Scientist: The target is a bacterial DUF1697 domain-containing protein, with this sequence: MQYIALLRGINVGGKRKVQMNLLRIAFEDAGFTNVRTYINSGNVLFETPETELAELVAVCDQLMVTTFGFSVRIAIVTADSLIAAVEQAPNWWGAAAGTSHNLIVAIAPKTAAELSEQLGPVKADYEQVAVTGQFVFWSAPVKTHGRTRWATIVKNKALYQWITIRNANTARKLAALAQD

The starting minibinder is: SEDEALLDFFLQQIASTTDLEEKKLVIQASMAEFRRRARRARGARARMLRRLVRQLRRMLREVERQIRQ

Folding the sequences together gives this model.
Amino acid sequence: MQYIALLRGINVGGKRKVQMNLLRIAFEDAGFTNVRTYINSGNVLFETPETELAELVAVCDQLMVTTFGFSVRIAIVTADSLIAAVEQAPNWWGAAAGTSHNLIVAIAPKTAAELSEQLGPVKADYEQVAVTGQFVFWSAPVKTHGRTRWATIVKNKALYQWITIRNANTARKLAALAQD
Amino acid sequence: SEDEALLDFFLQQIASTTDLEEKKLVIQASMAEFRRRARRARGARARMLRRLVRQLRRMLREVERQIRQ
């Protein structure tokens, strides 16, 4: 089964340095096959017969500690789930100029629905949101980004630790790469 | 702090973006938010937030220069 690992918070602000070649080798050494990395934010495509996402997250956390010396929270999704999500993305996602378009990804074992429920109702005047599986499609005008419900997640460390985030075009590129 | 967590949130978004026009948009979003917070803050927090906006503006100018190349 093909998966995509989305590492949280590596290579940010000169901290938590991870070289993509070493990351690929670490995944290969863990027994994963067809390993590819995409850009410095830590996007890893890989294959394994393992089907339990929580087990994959635990294996990937251990390989990060072993190889780089620190824990990294990692969202792991099936390639098929990301491909389907991007194909079924709302028409407003990626559309409006002056708007930031993102995919928020829940880190297993948390789901996007659980995090959305705990965070509270969206602020429809300031953001567009759609939730499915491990994904939150999130678009917000640049000027009012901070008035959104989803930007408030940073106020709640208990929730904020369970997400990672990618630009919409990067999410689309990852889906395309998984179909190569 | 909440300001630090919000900066971390924006920096993650910036790091995930390869397109210079999109990176510009994310930087602009961060500047708008920290400007709003600076207007509502007082004292040392307001000064710190204004410094963050200046740092983000420098990042924005660098991205704009790369777009023109």

All structures and effects here are predicted by a model, with no experimental test.

The first mutant changes binder glutamate 2 to asparagine and leucine 25 to tyrosine. What happens?

Colleague: Predicted affinity is much lower. Glu2 rests against target Lys155, which the shorter Asn2 hardly reaches. Leu25 lies against target Gly98 and Val142, while Tyr25 keeps only Val142. Binder Gln12 gains contact with target Arg8 and a hydrogen bond to Thr164, apparently without making up the difference. The start remains the running best.

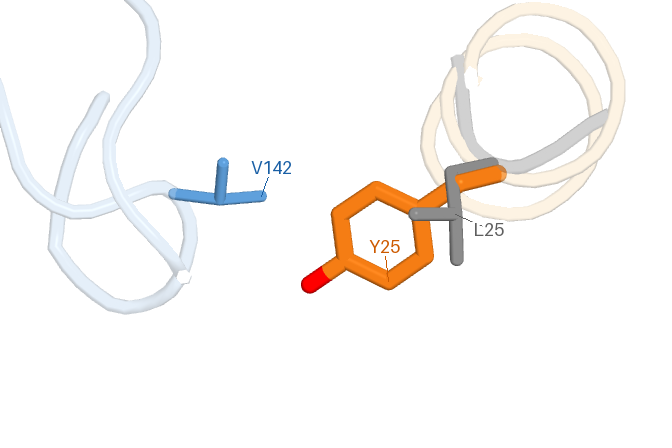
Leucine 25 to tyrosine near target Val142, with the old side chain gray, the new one orange and the target blue. Throughout, dashed lines are the polar contacts of just the one model drawn; the text goes by what most predictions agree on, which may be fewer bonds.

Scientist: What about aspartate 8 to valine with threonine 17 to serine?

Colleague: That pair is expected to reduce affinity sharply. Asp8 hydrogen bonds to target Tyr160, and Thr17, in the binder's loop, touches target Asn167. Valine's side chain cannot make that bond, and serine lacks threonine's methyl group. Either loss could matter, but the mutant cannot be placed reliably on the target.

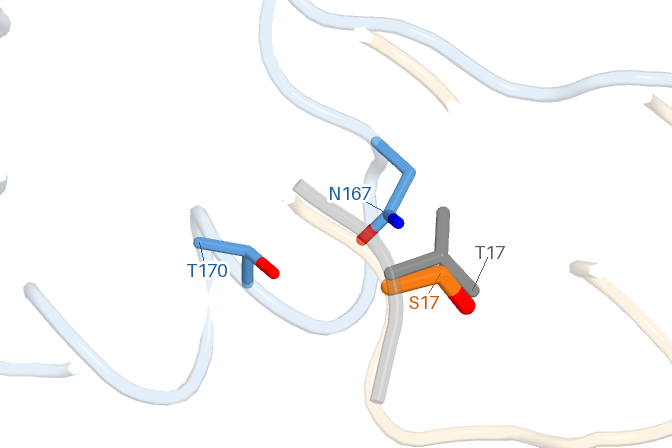
Threonine 17 to serine, with target Asn167 and Thr170.

Scientist: And glutamine 12 to serine, plus alanine 15 to threonine?

Colleague: It is a far poorer predicted binder. Gln12 meets target Gly9 and hydrogen bonds to Tyr160, whereas Ser12 only grazes target Arg8 and Ile165. Serine is probably too short to bridge the gap. Thr15, like the alanine before it, makes only marginal contact near target Val12 and Ser41.

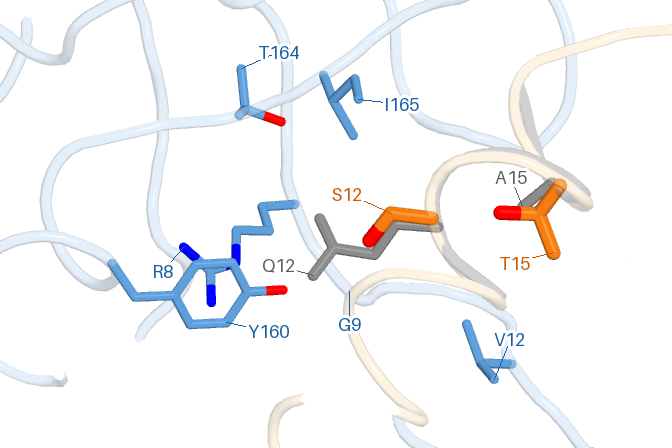
Glutamine 12 to serine and alanine 15 to threonine, with target Arg8, Gly9, Val12 and Tyr160.

Scientist: Suppose we change leucine 6 to tryptophan and threonine 18 to tryptophan.

Colleague: The mutant is predicted to bind much more weakly. Leu6 sits against target Val154, and Thr18 against target Ile39. The large rings may not fit those sites, though without a trustworthy model of this complex, crowding is only a guess.

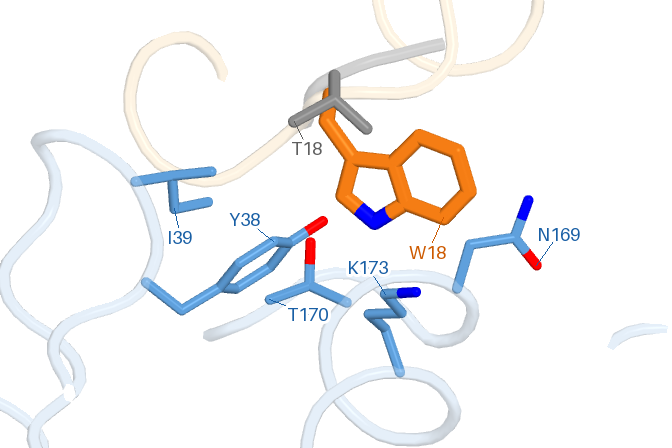
Threonine 18 to tryptophan, with target Tyr38, Ile39 and Thr170.

Scientist: In the second helix, how do leucine 25 to glycine and alanine 29 to glycine fare?

Colleague: Together they are expected to enhance affinity greatly. Leu25 contacts target Gly98 and Val142, and Ala29 target Val142 and His145, while the glycines scarcely touch that surface. The gains come elsewhere: binder Phe9 reaches target Ala151, binder Phe10 meets target Gly146, and binder Ser30 hydrogen bonds to target His145. Glycine usually costs helix stability, but removing bulk here may let the binder settle better against the target loop. Both mutations carry forward in the new running best.

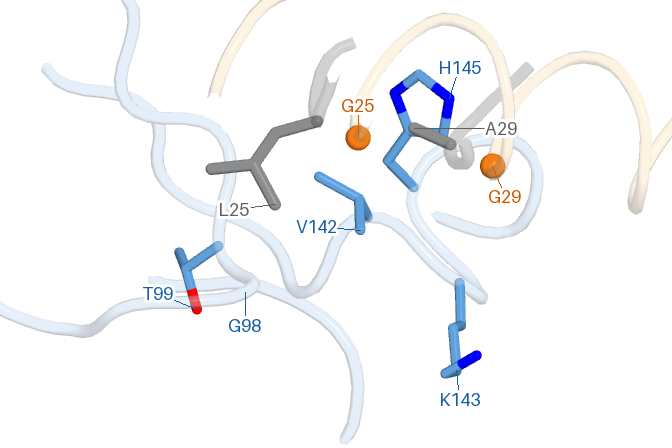
Leucine 25 to glycine and alanine 29 to glycine, with target Gly98, Val142 and His145.

Scientist: On that background, what do leucine 6 to tyrosine and phenylalanine 9 to isoleucine do?

Colleague: They lower predicted affinity a great deal. Leu6 touches target Val154, and Phe9 nestles among target Trp138, Ala151, Val154, Tyr160 and Ile165. The smaller, branched isoleucine probably fills that hydrophobic pocket poorly. The new arrangement is uncertain, however, and Tyr6 could share the blame.

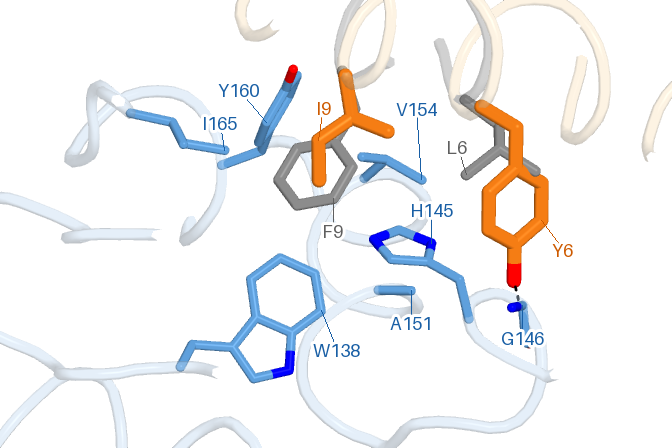
Phenylalanine 9 to isoleucine and leucine 6 to tyrosine, with target Trp138, Val154, Tyr160 and Ile165.

Scientist: How about aspartate 8 to serine and leucine 11 to glutamate?

Colleague: Much weaker binding is predicted. Ser8 loses the aspartate's hydrogen bond to target Tyr160. Glu11 still lies against target Val12, but puts a charge where leucine offers a hydrophobic match. Both changes plausibly hurt, despite a new salt bridge between binder Glu2 and target Lys155.

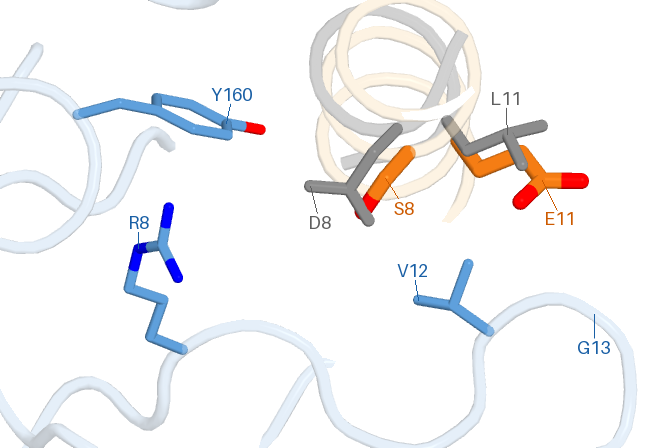
Aspartate 8 to serine and leucine 11 to glutamate, with target Arg8, Val12 and Tyr160.

Scientist: Take glutamine 12 to tyrosine with glycine 25 to isoleucine.

Colleague: That makes a much poorer predicted binder. It replaces the glutamine that touches target Gly9 and bonds to Tyr160, and restores bulk where Gly25 skims target Val142. The result fits a preference for small residues at position 25, but the mutant's placement is too doubtful to show new contacts.

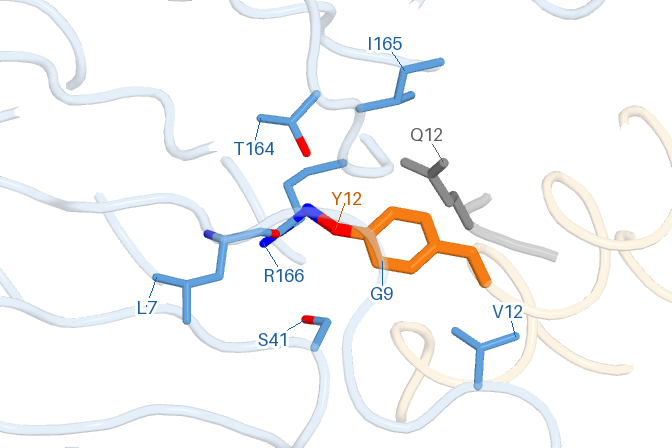
Glutamine 12 to tyrosine, with target Gly9, Thr164 and Ile165.

Scientist: What comes of glutamine 13 to isoleucine and serine 16 to tyrosine?

Colleague: Predicted affinity is about the same. Ile13 keeps the glutamine's contacts with target Trp138 and Ile165. Tyr16 trades the serine's hydrogen bonds with target Asn167 and Thr170 for bonds to the target backbone at Gly9 and Ile10, and adds contact with Val12 and Ser41. Binder Leu11, Thr17 and Glu22 lose interactions, so gains and losses may cancel. The running best stays.

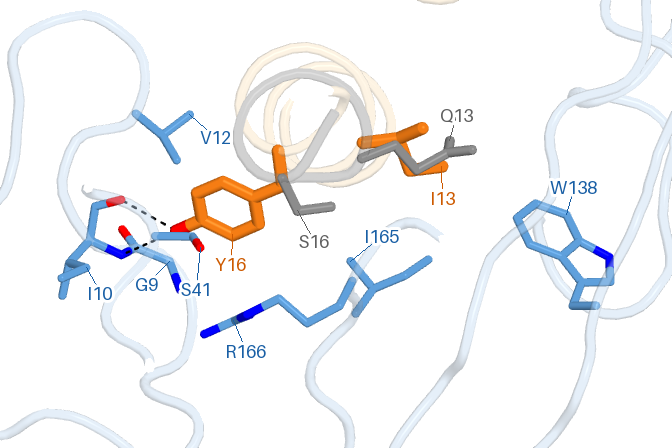
Serine 16 to tyrosine and glutamine 13 to isoleucine, with target Gly9, Ile10, Trp138 and Arg166.

Scientist: And serine 16 to threonine alongside glutamine 55 to isoleucine?

Colleague: A large drop in affinity is expected, and the contacts don't explain it well. Thr16 keeps the serine's interactions with target Arg166, Asn167 and Thr170. Position 55, in the binder's third helix, has no consistent contact with the target either way. The visible loss is just binder Ala5 parting from target Val154.

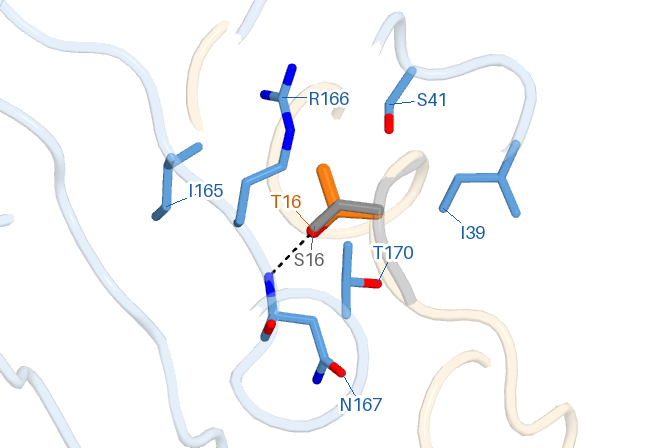
Serine 16 to threonine, with target Arg166, Asn167 and Thr170.

Scientist: What if we change leucine 11 to phenylalanine and glutamate 33 to isoleucine?

Colleague: Predicted affinity falls steeply. In the running best, Leu11 leans on target Val12 and Glu33 on target Gly146. A rigid ring or a branched hydrophobic side chain might suit those loops less well, but there is no dependable bound structure to tell which.

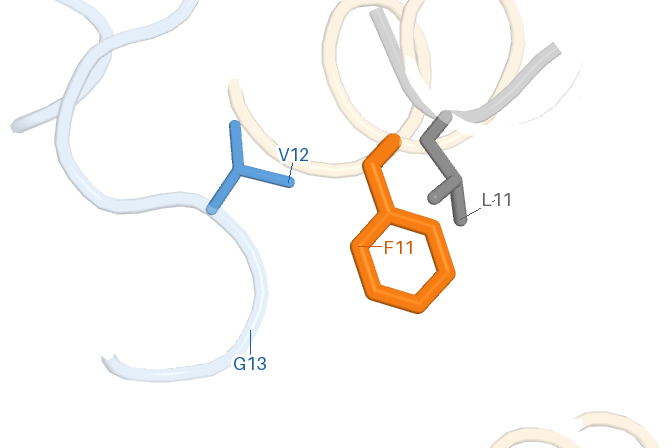
Leucine 11 to phenylalanine, with target Val12 and Gly13.

Scientist: How does glutamine 13 to phenylalanine do with alanine 15 to tyrosine?

Colleague: It is predicted to bind about as tightly as the running best. Phe13 adds target Asn102 and His145 to the contacts with Trp138 and Ile165. Tyr15 reaches further than alanine, lying against target Val12 and hydrogen bonding to the backbone of Gly13. Extra contacts evidently need not raise predicted affinity, and neither mutation is kept.

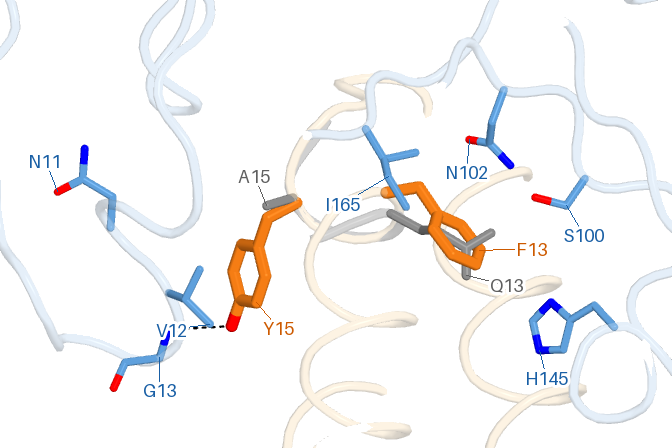
Glutamine 13 to phenylalanine and alanine 15 to tyrosine, with target Val12, Gly13, Asn102 and His145.

Scientist: Consider phenylalanine 10 to glutamine with alanine 15 to threonine.

Colleague: This mutant is expected to bind far more weakly. The Phe10 ring covers target His145 and Gly146, while Gln10 finds no lasting partner. Binder Ser30 also loses its bond to target His145, and Thr15 stays as peripheral as alanine. A looser hold on that target loop is a likely cause, although threonine may contribute.

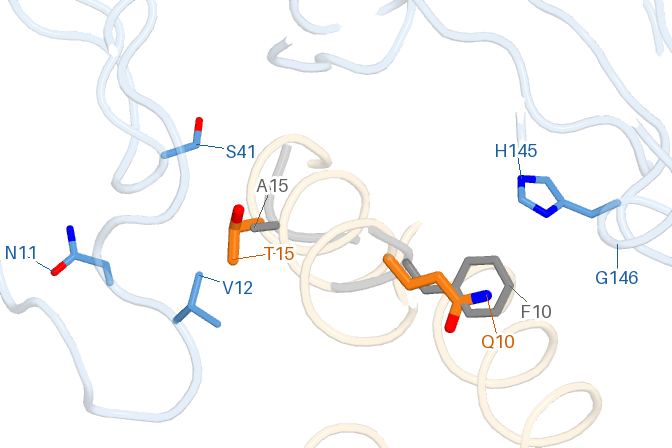
Alanine 15 to threonine and phenylalanine 10 to glutamine, with target Val12, Ser41, His145 and Gly146.

Scientist: What about alanine 15 to phenylalanine and arginine 37 to serine?

Colleague: Computed affinity is far lower, for unclear reasons. Ala15 only brushes target Val12, Ile39 and Ser41, binder Arg37 has no stable target partner, and the mutant's binding geometry is unresolved. Since tyrosine at position 15 is tolerated alongside Phe13, size alone is a poor explanation.

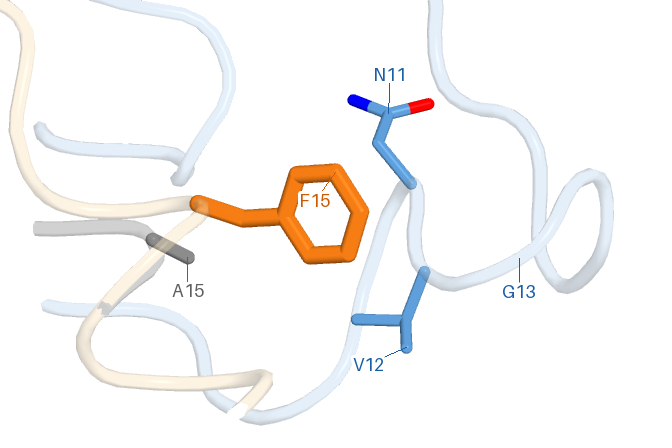
Alanine 15 to phenylalanine, with target Asn11, Val12 and Gly13.

Scientist: And glutamate 2 to tyrosine paired with phenylalanine 10 to glutamine?

Colleague: They are expected to reduce affinity substantially. Tyr2 keeps contact with target Lys155 and adds Val154. Gln10 touches target His145 this time but misses Gly146, and binder Ser30 again loses its hydrogen bond. That repeated pattern suggests the Phe10 ring matters, though neither mutant isolates it.

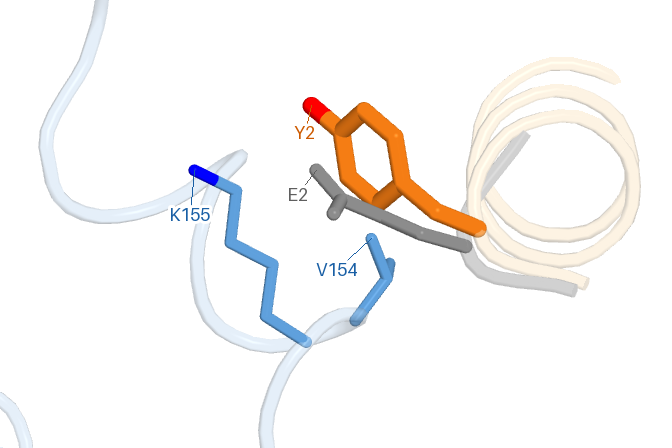
Glutamate 2 to tyrosine, with target Val154 and Lys155.

Scientist: What do glycine 25 to alanine and glutamine 55 to glutamate give?

Colleague: Essentially unchanged predicted affinity. Ala25, like glycine, only skims target Val142, so there seems to be room for a methyl group. Binder position 55 still makes no regular contact with the target. Neither mutation carries forward.

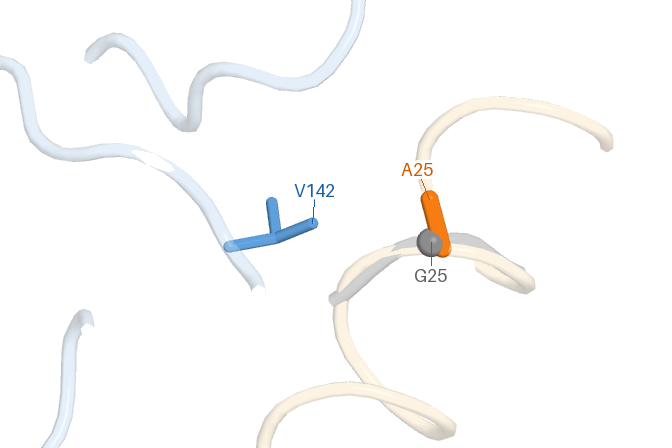
Glycine 25 to alanine, with target Val142.

Scientist: How about glutamine 13 to isoleucine with alanine 15 to glycine?

Colleague: That mutant is predicted to bind more tightly. Ile13 sits against target Asn102 and Trp138, where glutamine meets Trp138 and Ile165. Gly15 gives up alanine's faint contact with target Val12. Meanwhile, binder Phe9 gains target Trp150 and Ile153, and binder Gln12 leaves target Gly9 and bonds to the backbone of Ile165. The pair may seat the first helix more snugly, though the credit cannot be divided. This becomes the running best.

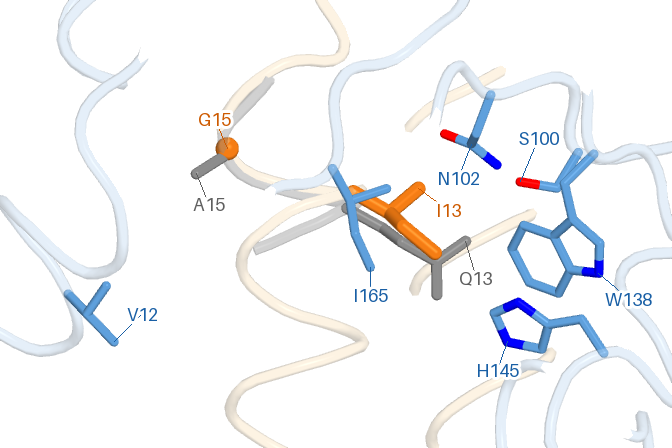
Glutamine 13 to isoleucine and alanine 15 to glycine, with target Val12, Asn102, Trp138 and Ile165.

Scientist: From there, what about leucine 11 to valine and glutamine 12 to tyrosine?

Colleague: The result is a far poorer predicted binder. The shorter Val11 nearly loses target Val12. Tyr12 keeps the bond to the backbone of target Ile165 but swaps Tyr160 for Thr164 as its other partner. Binder Asp8 loses both its salt bridge to target Arg8 and its bond to Tyr160, and binder Phe9 loses target Trp150. The pair seems to disturb the surrounding polar network, and is not kept.

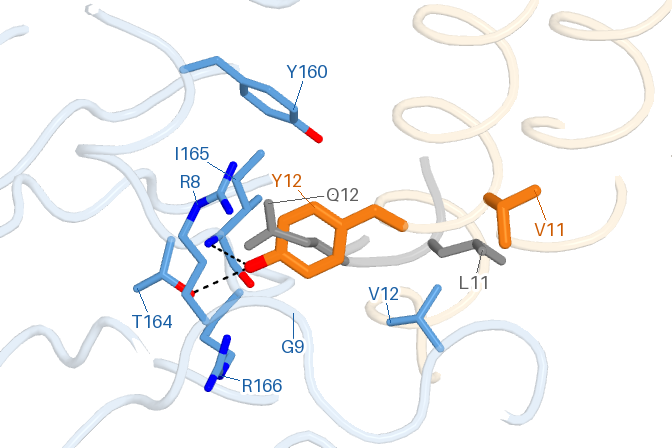
Glutamine 12 to tyrosine and leucine 11 to valine, with target Arg8, Val12, Tyr160, Thr164 and Ile165.

Scientist: Which design is best overall?

Colleague: The one combining glutamine 13 to isoleucine, alanine 15 to glycine, leucine 25 to glycine and alanine 29 to glycine. Its predicted affinity is far higher than the start's, and its interface is modelled with confidence. Its sequence is: SEDEALLDFFLQIIGSTTDLEEKKGVIQGSMAEFRRRARRARGARARMLRRLVRQLRRMLREVERQIRQ

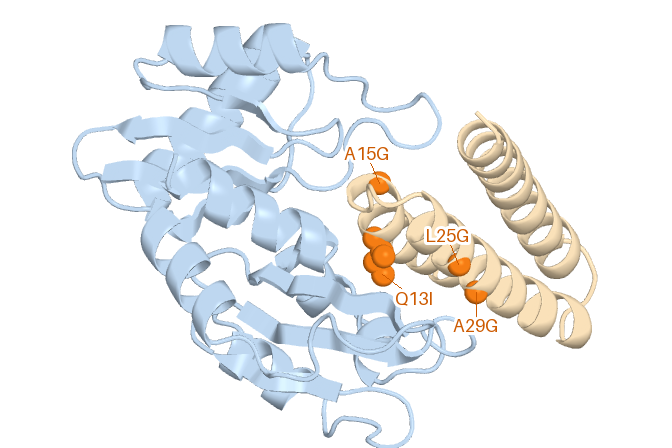
The final complex, with the target pale blue, the binder pale orange and side chains that differ from the start as orange spheres.

Scientist: So what does this target want from a binder?

Colleague: The mutations all come in pairs, so single-position preferences are inferences. The predictions favor a first helix anchored by an aromatic Phe9, in the pocket lined by target Trp138, Trp150, Val154, Tyr160 and Ile165. Around it they favor hydrophobic side chains: Leu6 on target Val154, Phe10 on target His145 and Gly146, and Leu11 on target Val12.

They also favor polar groups of suitable reach, with Asp8 engaging target Arg8 and Tyr160, and Gln12 bridging target Tyr160 and the Ile165 backbone. Ser16 bonds to target Asn167 and Thr170, although tyrosine is tolerated there alongside Ile13. Binder positions 13 and 15 accept some variety, with isoleucine and glycine the best predicted pairing.

In the second helix, the predictions favor very small residues facing target Val142 and His145: glycine or alanine at 25, and glycine at 29. They argue against bulk at 25, removing the rings at 9 and 10, or breaking the hydrogen bonds from 8 and 12 to target Tyr160.